# Binding a Bacterial ArsR-Family Regulator, One Side Chain at a Time

## The target and its site

The target is a DNA-binding transcriptional regulator of the ArsR family, from bacteria. Proteins of this family are typically small repressors, and many of them respond to metal ions. The binder is a minibinder of 85 residues. All structures and binding outcomes described here are computed, and none has been measured.

Target sequence: MSAEKYKDSAAVFRAFSDVKRIHIIGMLRRGERCACEILAELEISQPTLSHHMKILCDSGIVLPRKEGKWTHYSISPEGVRHAGNLLKELTDKDA

Starting binder, the first parent: SDEYDPEFSEEENRFFRRARRAVRRILGNYDAGEILEFVIQAAKQFTKRGYSEEEIMRLIRKLARKLLAEFKAKQAAKGGLSANQ

Modelled complex:
């Protein structure tokens, strides 16, 4: 297992290690959302939301799309598949 | 203001004018024009997502109050708010 795979795996698990981030991921399952939609639904400040979104985007699970002043967020199908593969590799008996 | 947005219907533009007035009422005399514009652009995004006008009004009021509270806290931390805030 390469050092890069360990770092990728840690970032993925960090994304899922917080209830607010899991809630955000749940909101994104139904489609792309702007930061304004997420902020309106959660009981957190704007800076706290920015912190969570950075962690989610750094993990590859969430993709940002900038549109002027707005950032839109969506689930990355490729990021989710990659994360699933990492989990399998980390726990593979044959490694 | 009462700015017309050609991306939206006449009915939707009437709603945005109502929404703007409601948000101004929340913001009061604070110099918070950036909050007003952010919240109205959010209302437009909610409209595109298919939210009802009732839901949008609830969400934008909540958003305006949250952002105003953050604005006030930031001003207090930086050098004291004036007595009229």
């Amino acid at each position: 297992m390469s050092a890069e795979k360990y770092k990728d795996s840690a970032a993925v698990f960090r994304a899922f290690s917080d209830v607010k981030r899991i809630h955000i991921i749940g909101m994104l399952r139904r489609g792309e959302r702007c930061a304004c939609e997420i902020l309106a639904e959660l009981e957190i400040s704007q800076p706290t939301l920015s912190h969570h979104m950075k962690i989610l985007c750094d993990s590859g699970i969430v993709l940002p799309r900038k549109e002027g002043k707005w950032t839109h967020y969506s689930i990355s199908p490729e990021g989710v598949r990659h994360a699933g593969n990492l989990l399998k590799e980390l726990t593979d008996k044959d490694a | 203001s009462d700015e017309y947005d050609p991306e939206f219907s006449e009915e939707e533009n009437r709603f945005f004018r109502r929404a703007r007035r409601a948000v101004r009422r929340i913001l009061g005399n604070y110099d918070a024009g950036e909050i007003l514009e952010f919240v109205i652009q959010a209302a437009k995004q909610f409209t595109k997502r298919g939210y009802s006008e009732e839901e949008i009004m609830r969400l934008i009021r909540k958003l305006a109050r949250k952002l105003l509270a953050e604005f006030k806290a930031k001003q207090a931390a930086k050098g004291g708010l004036s007595a009229n805030q």

The site on the target mixes two characters. Its nonpolar part includes C36, L39, A40 and P47, with the large aromatic W70 on a strand. Around these lie the acidic residues E32, E37, E41 and E43, and two basic ones, R33 and K69. The loop from L42 to S45 belongs to the site too. A binder therefore has to offer nonpolar surface in some places and charge in others. Each round below changes the parent, meaning the best design so far, and asks what follows.

## Helix 2 and the far end of helix 3

Problem: A42 sits on the binder's helix 2. The mutation A42G removes its only side-chain carbon. How much does that small methyl group matter?

Solution: A42G comes out level with the parent in the prediction, so the parent stays as it is. A42 packs against the target's C36 and W70, while G42 only grazes them. The likely reason is size: alanine has little side chain to lose.

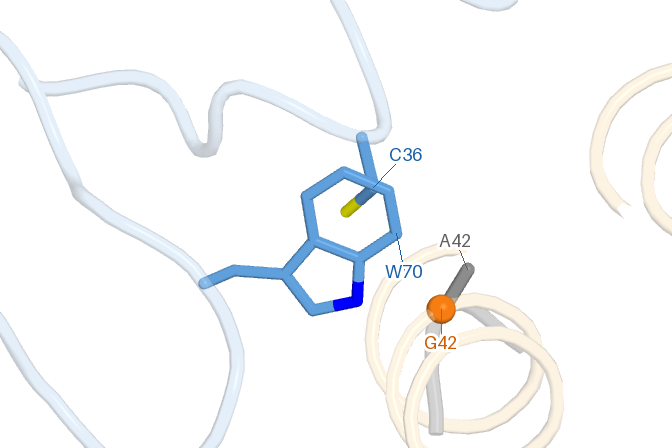
A42G, with the target's C36 and W70; the old side chain is gray, the new one orange and the target's residues blue. Dashes in these pictures mark polar contacts in a single prediction; the description keeps to bonds found in a majority of the models.

Problem: E70 lies toward the far end of the binder's helix 3. E70T exchanges a charged side chain for a shorter, uncharged one that is still polar. What happens to the complex?

Solution: No real change is predicted, and the parent is kept. E70 packs on the target's S45 and hydrogen-bonds to the backbone of Q46; T70 packs on P47 instead. Elsewhere, binder residues Q45 and F46 gain packing on the target's E37 and A40, and Y51 gains a hydrogen bond with E41, while K62 loses its bond to the backbone of A40. These gains and losses may roughly cancel.

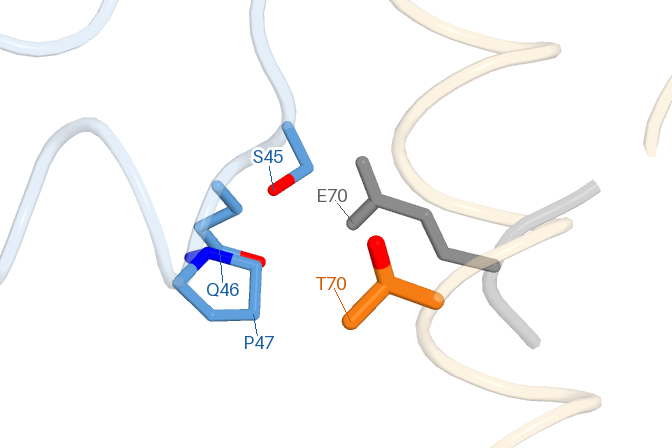
E70T, with the target's S45, Q46 and P47.

Problem: Three mutations arrive together: A42M on helix 2, and L59Q and E70W on helix 3. Two side chains grow and one turns from nonpolar to polar. Does the set suit the site?

Solution: This set comes out behind the parent in the prediction and is not adopted. In the parent, A42 packs on the target's C36 and W70, L59 packs on A40, and E70 holds S45 and the backbone of Q46. The variant's modelled position is too uncertain for its new contacts to be read. The round cannot say which mutation is at fault.

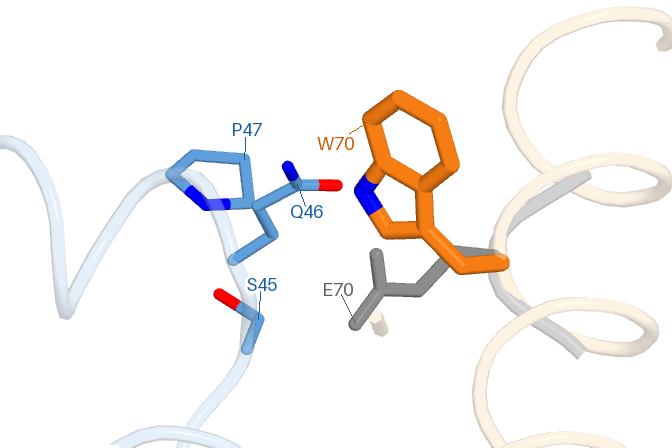
E70W, laid onto the earlier design's pose, with the target's S45, Q46 and P47.

Problem: Another set of three: F38Y and Q45M on helix 2, and L59K on helix 3. One adds a hydroxyl to an aromatic ring, one replaces a polar side chain with a mostly nonpolar one, and one brings in a positive charge. What do they do together?

Solution: Together they are predicted to stabilize the complex, and all three enter the parent. Y38 keeps the packing of F38 on the target's W70 and adds C36. M45 gives up C36 but still packs on C34, and now reaches W70 and H72. K59 still packs on A40 and forms a salt bridge with E41, a pairing of opposite charges that leucine cannot make. That may help, but the round does not separate the three contributions.

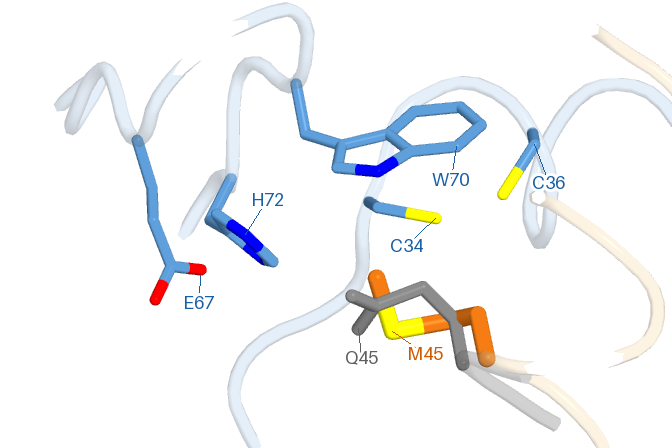
Q45M, with the target's C34, C36, E67, W70 and H72.

## The N-terminal tail and the loop between helices 2 and 3

Problem: D2 is in the loop at the binder's N-terminus. D2E keeps the negative charge and lengthens the side chain slightly. Does the target notice?

Solution: The prediction puts D2E level with the parent, which does not change. Neither D2 nor E2 has a steady contact with the target. With the charge also unchanged, there is little reason to expect a difference.

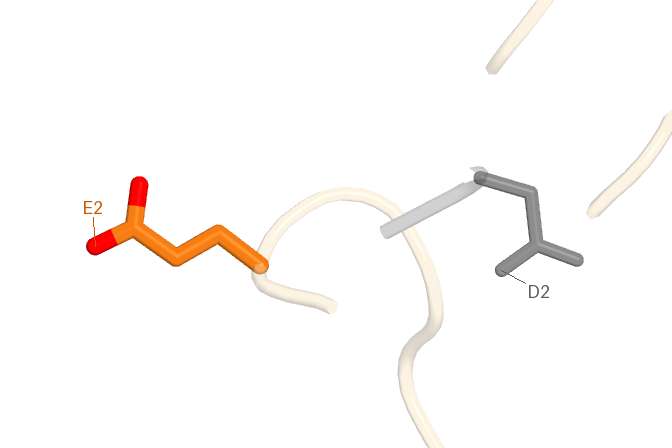
D2E, with the old binder laid onto the new pose; no target residue is close enough to be drawn.

Problem: Y51 sits in the loop between the binder's helices 2 and 3. Y51K swaps an aromatic side chain for a flexible, positively charged one. Which does this corner of the site prefer?

Solution: Y51K comes out far ahead in the prediction and joins the parent. Its own contacts are slim: Y51 brushes the target's R33 and E37, and K51 brushes E41. Around it, Y38 gains packing on L39, Q41 on C36, and F46 on A40. In exchange, F46 gives up C36, R49 its packing on E37, and K59 its packing on A40. A positive charge near acidic E41 is a plausible benefit, though the contacts alone do not account for so large a gain.

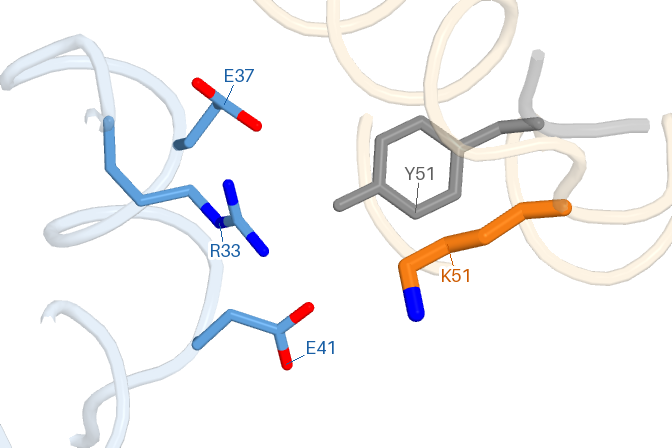
Y51K, with the target's R33, E37 and E41.

## The helix 2 face and both ends of helix 3

Problem: F46 is on helix 2, near its end. F46P replaces a large aromatic ring with a small, rigid one. Can proline fill the same place?

Solution: F46P is predicted to destabilize the complex strongly, so the parent stands. F46 packs on the target's E37, A40 and E41, whereas P46 reaches only E37. Binder residue M45 also loses its packing on E37, and R49 its hydrogen bond to the backbone of E32. Proline's smaller side chain probably covers too little of this surface.

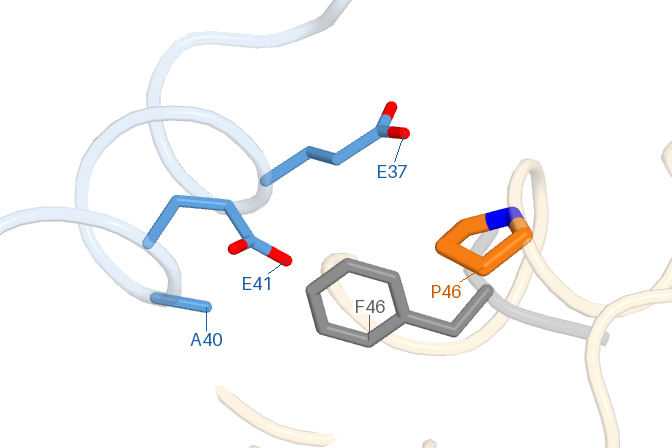
F46P, with the target's E37, A40 and E41.

Problem: Back at the far end of helix 3, E70A trims the glutamate to a methyl group. What is left without the longer, charged side chain?

Solution: E70A falls behind the parent in the prediction and is not kept. E70 packs on the target's S45 and hydrogen-bonds to the backbone of Q46; A70 has no steady contact. The neighboring binder residue L67 loses its packing on Q46 as well. Alanine's side chain has no polar group with which to replace the lost hydrogen bond, which probably contributes.

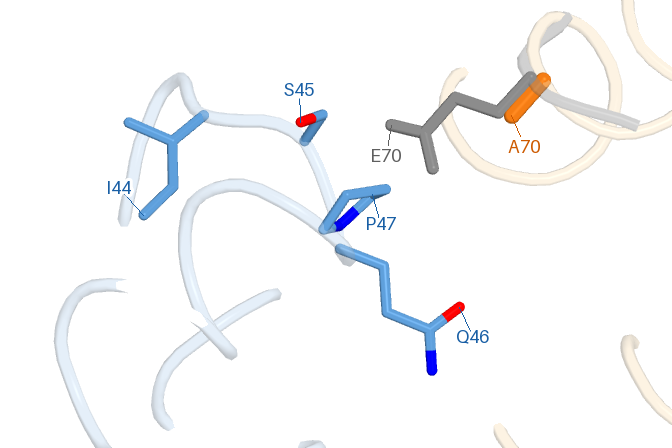
E70A, with the target's I44, S45, Q46 and P47.

Problem: K59, near the start of helix 3, came in with the earlier set of three. K59G removes its whole side chain and nothing else. How much rests on this one position?

Solution: A great deal, it seems: K59G comes out far behind in the prediction, and the parent keeps its lysine. K59 packs on the target's E41 and forms a salt bridge with it. The variant's placement is too doubtful to show what replaces those contacts. Glycine has no charge to offer E41, which is the simplest explanation.

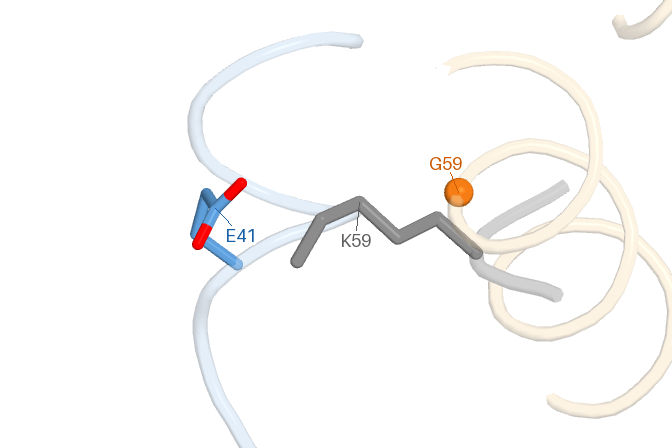
K59G, with the target's E41.

Problem: Y38 on helix 2 also came in as part of a set. Y38F takes away only the hydroxyl and leaves the ring. Is the ring enough?

Solution: Y38F is predicted to destabilize the complex, and the parent retains tyrosine. Yet both side chains pack on the same target residues, C36 and L39, so the listed contacts do not explain the loss. The hydroxyl is the only difference between the two side chains, and its polarity presumably matters in some way not visible here.

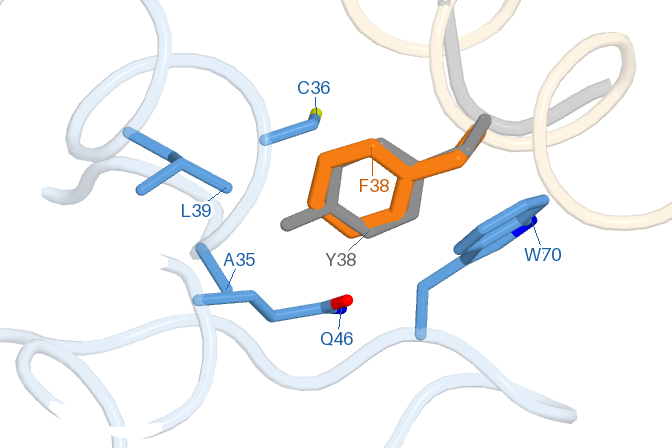
Y38F, with the target's A35, C36, L39, Q46 and W70.

Problem: E70V puts a branched, nonpolar side chain at the far end of helix 3. It is bulkier than alanine but equally unable to hydrogen-bond. Does the extra bulk help?

Solution: The prediction places E70V far behind the parent, which stays unchanged. The packing of E70 on the target's S45 and its hydrogen bond to the backbone of Q46 both vanish, and V70 makes no steady contact. Y38 gains a hydrogen bond to the backbone of the target's C36, but this does not rescue the design. As with alanine, the missing polar group is the likely problem.

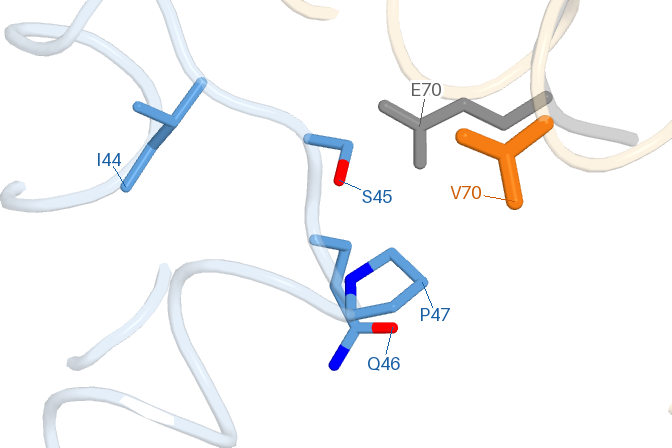
E70V, with the target's I44, S45, Q46 and P47.

## Charged and nonpolar contacts across both helices

Problem: E37A on helix 2 joins K59Q and K66P on helix 3. Three charged side chains become uncharged at once. How does the complex respond?

Solution: The trio is predicted to destabilize the complex strongly, and none of it is carried forward. In the parent, E37 packs on the target's W70 and K69 and forms a salt bridge with K69, while K59 pairs with E41. K66 packs on L39 and hydrogen-bonds to the backbone of L39, L42 and I44. No trustworthy pose exists for the variant. Loss of charge is a reasonable suspect, but the blame cannot be divided.

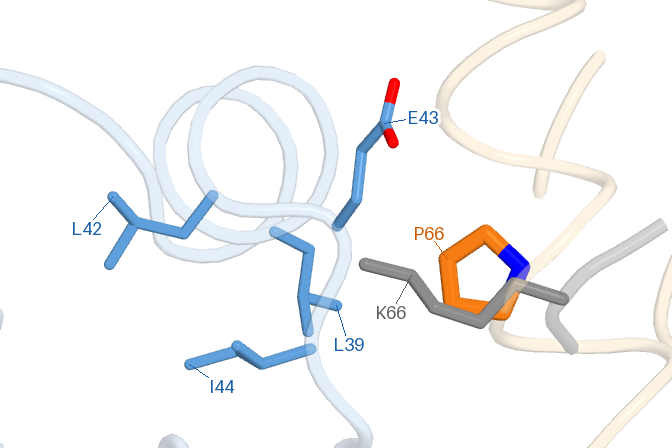
K66P, with the target's L39, L42, E43 and I44.

Problem: E37Q on helix 2 comes with L67E and E70L on helix 3. One charge is neutralized, one appears, and one gives way to a nonpolar side chain. Does this rearrangement of charge work?

Solution: It comes out far behind in the prediction, and the parent is untouched. The parent's E37 has its salt bridge with the target's K69, L67 packs on Q46, and E70 holds S45 and the backbone of Q46. The model does not settle on a pose for the variant. Glutamine is close to glutamate in size but cannot form the salt bridge, which may be part of the cause; the other two mutations may matter as much.

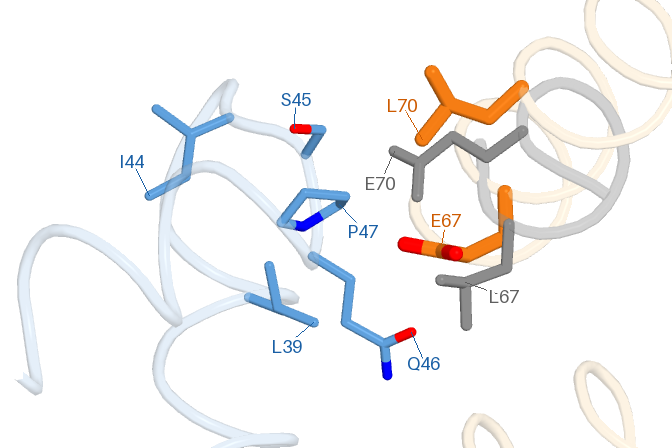
E70L and L67E, with the target's L39, I44, S45, Q46 and P47.

Problem: M45V and F46S on helix 2 are combined with E70S on helix 3. All three side chains become smaller. Can the interface absorb that?

Solution: The combination lags far behind the parent in the prediction and is dropped. M45 packs on the target's E37; F46 covers E37, A40 and E41; E70 holds S45 and the backbone of Q46. What the smaller side chains touch is unclear, because the modelled pose is unreliable. Lost bulk is the likely common thread, with no way to rank the three.

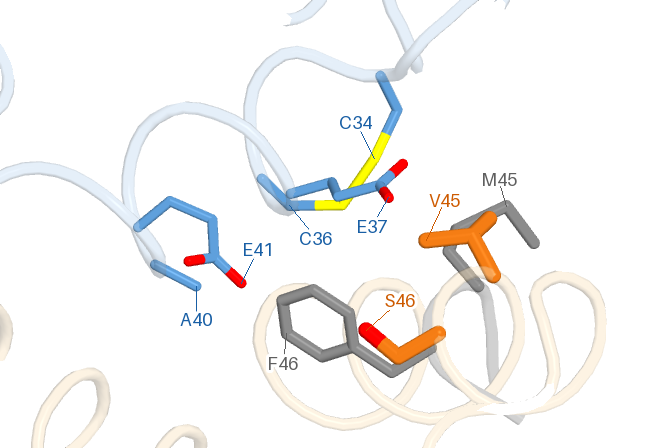
M45V and F46S, with the target's C34, C36, E37, A40 and E41.

## The tail of helix 3 and the R49 corner

Problem: A77 lies near the C-terminal end of helix 3. A77K adds a long, positively charged side chain there. Does the acidic target respond?

Solution: A77K and the parent come out level in the prediction, and the parent is kept. Neither A77 nor K77 has a steady contact with the target. The added charge is probably too far from the site to count.

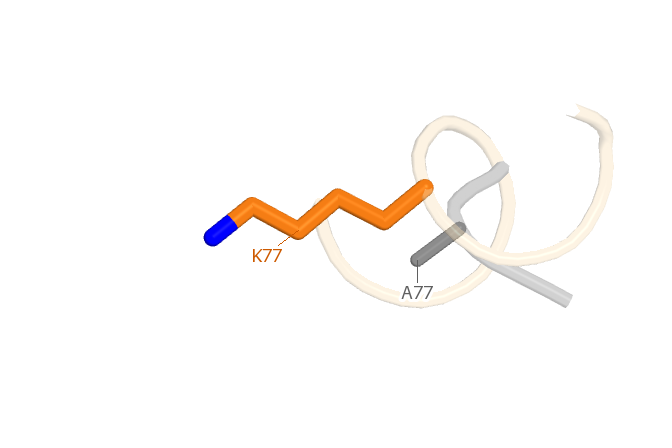
A77K; no target residue is close enough to be drawn.

Problem: R49 sits at the end of helix 2. R49H replaces a long, positively charged side chain with a shorter one that is mostly neutral at ordinary pH. Is histidine a fair substitute?

Solution: R49H is predicted to destabilize the complex strongly, so arginine stays in the parent. R49 forms a salt bridge with the target's E37, hydrogen-bonds to the backbone of E32, and packs on R33 despite the like charges. H49 does none of this and merely grazes E67 and H72. Its shorter reach and weaker charge probably explain much of the loss.

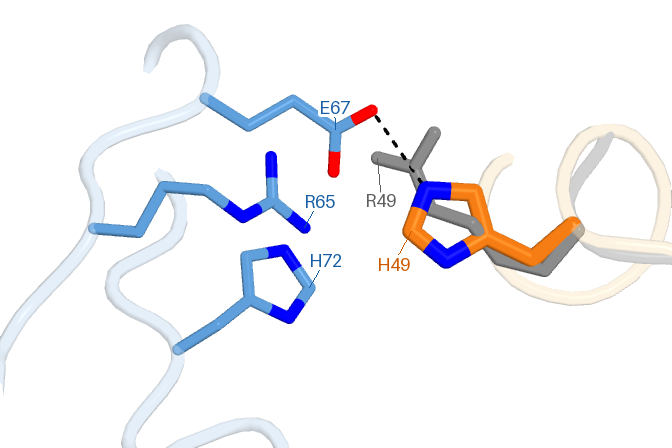
R49H, with the old binder laid onto the new pose and the target's R65, E67 and H72.

## Helix 2 and the loop beside it

Problem: Y38F and F46G on helix 2 are joined by K51N in the loop that follows. A hydroxyl, an aromatic ring and a positive charge all go. What does the sum look like?

Solution: The set comes out far behind the parent in the prediction and is set aside. F38 still packs on the target's C36 and L39 and even adds W70. G46, however, has no steady contact, where F46 packs on E37, A40 and E41. N51 also loses the light touch of K51 on E41. The missing aromatic bulk at position 46 may weigh heavily, but the round does not isolate it.

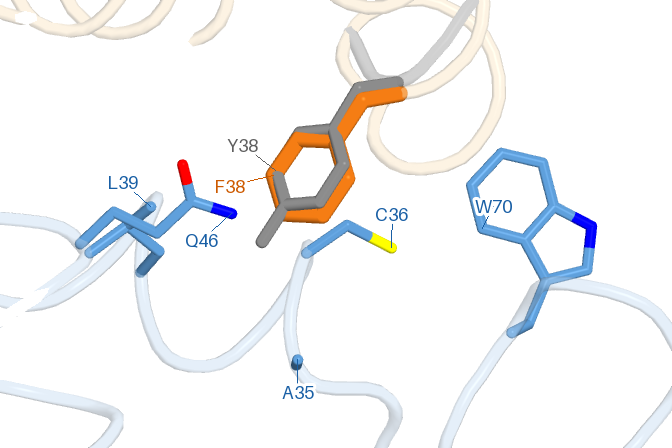
Y38F, with the target's A35, C36, L39, Q46 and W70.

Problem: Y38R replaces the tyrosine on helix 2 with a long, positively charged side chain. Can arginine take over from the aromatic ring?

Solution: Y38R is predicted to destabilize the complex strongly, and the parent keeps Y38. Tyrosine packs on the target's C36 and L39. The arginine variant has no dependable pose, so its contacts cannot be compared. A charged side chain is a poor match for such nonpolar neighbors, which is the probable reason.

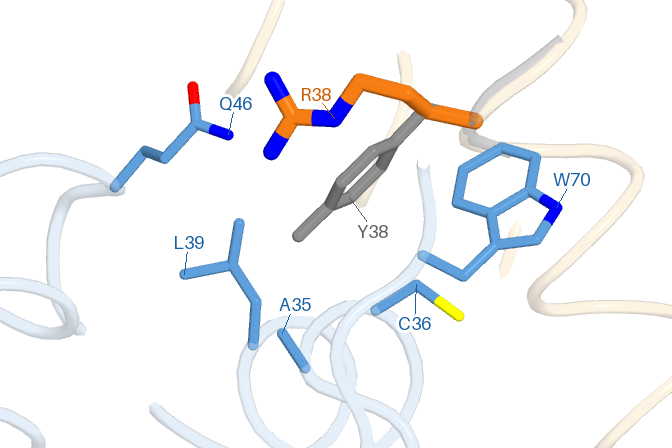
Y38R, laid onto the earlier design's pose, with the target's A35, C36, L39, Q46 and W70.

## The finished interface

The best design overall is the parent that took up Y51K. It differs from the start by F38Y, Q45M, Y51K and L59K, and comes out far ahead of it in the prediction.

Final binder: SDEYDPEFSEEENRFFRRARRAVRRILGNYDAGEILEYVIQAAKMFTKRGKSEEEIMRKIRKLARKLLAEFKAKQAAKGGLSANQ

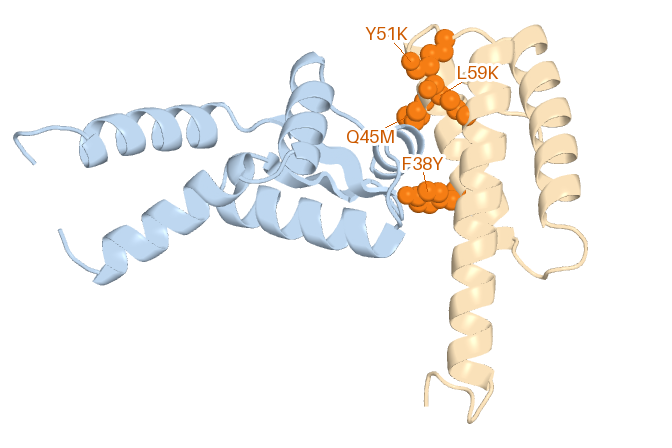
The whole final complex, target pale blue and binder pale orange, with the side chains that differ from the start shown as orange spheres.

## What this target wants from a binder

The predictions favor a binder that matches the target's mixed surface position by position. On helix 2, position 38 wants an aromatic side chain with a hydroxyl: tyrosine is predicted to beat both phenylalanine and arginine against the target's C36 and L39. Position 46 wants a large aromatic ring over E37, A40 and E41. Proline fails there on its own in the prediction, and glycine and serine appear only in sets that also fall far behind.

Positive charge is favored opposite the acidic residues. R49 serves the target's E37 and the backbone of E32, and histidine is no substitute. K59 answers E41, and removing its side chain is costly in the prediction. K51 brings a large predicted gain, although its contacts are too slight to explain it fully. Binder residue E37 offers the opposite charge to the target's K69; its replacements were tried only alongside other mutations, so its importance is likely rather than shown. The same caution applies to K66, which reaches the backbone of L39, L42 and I44, and to M45 and L67.

At position 70, glutamate is the safest choice. Alanine and valine, both nonpolar, fall behind on their own, while threonine comes out level, though in the starting design rather than the later parent. Position 42 tolerates glycine in that same early setting, and methionine there was tested only in a losing set.

The things to avoid are small side chains where F46 sits, nonpolar ones at position 70, and the loss of positive charge at 49 and 59. Changes at positions 2 and 77, away from the target, are predicted to make no difference.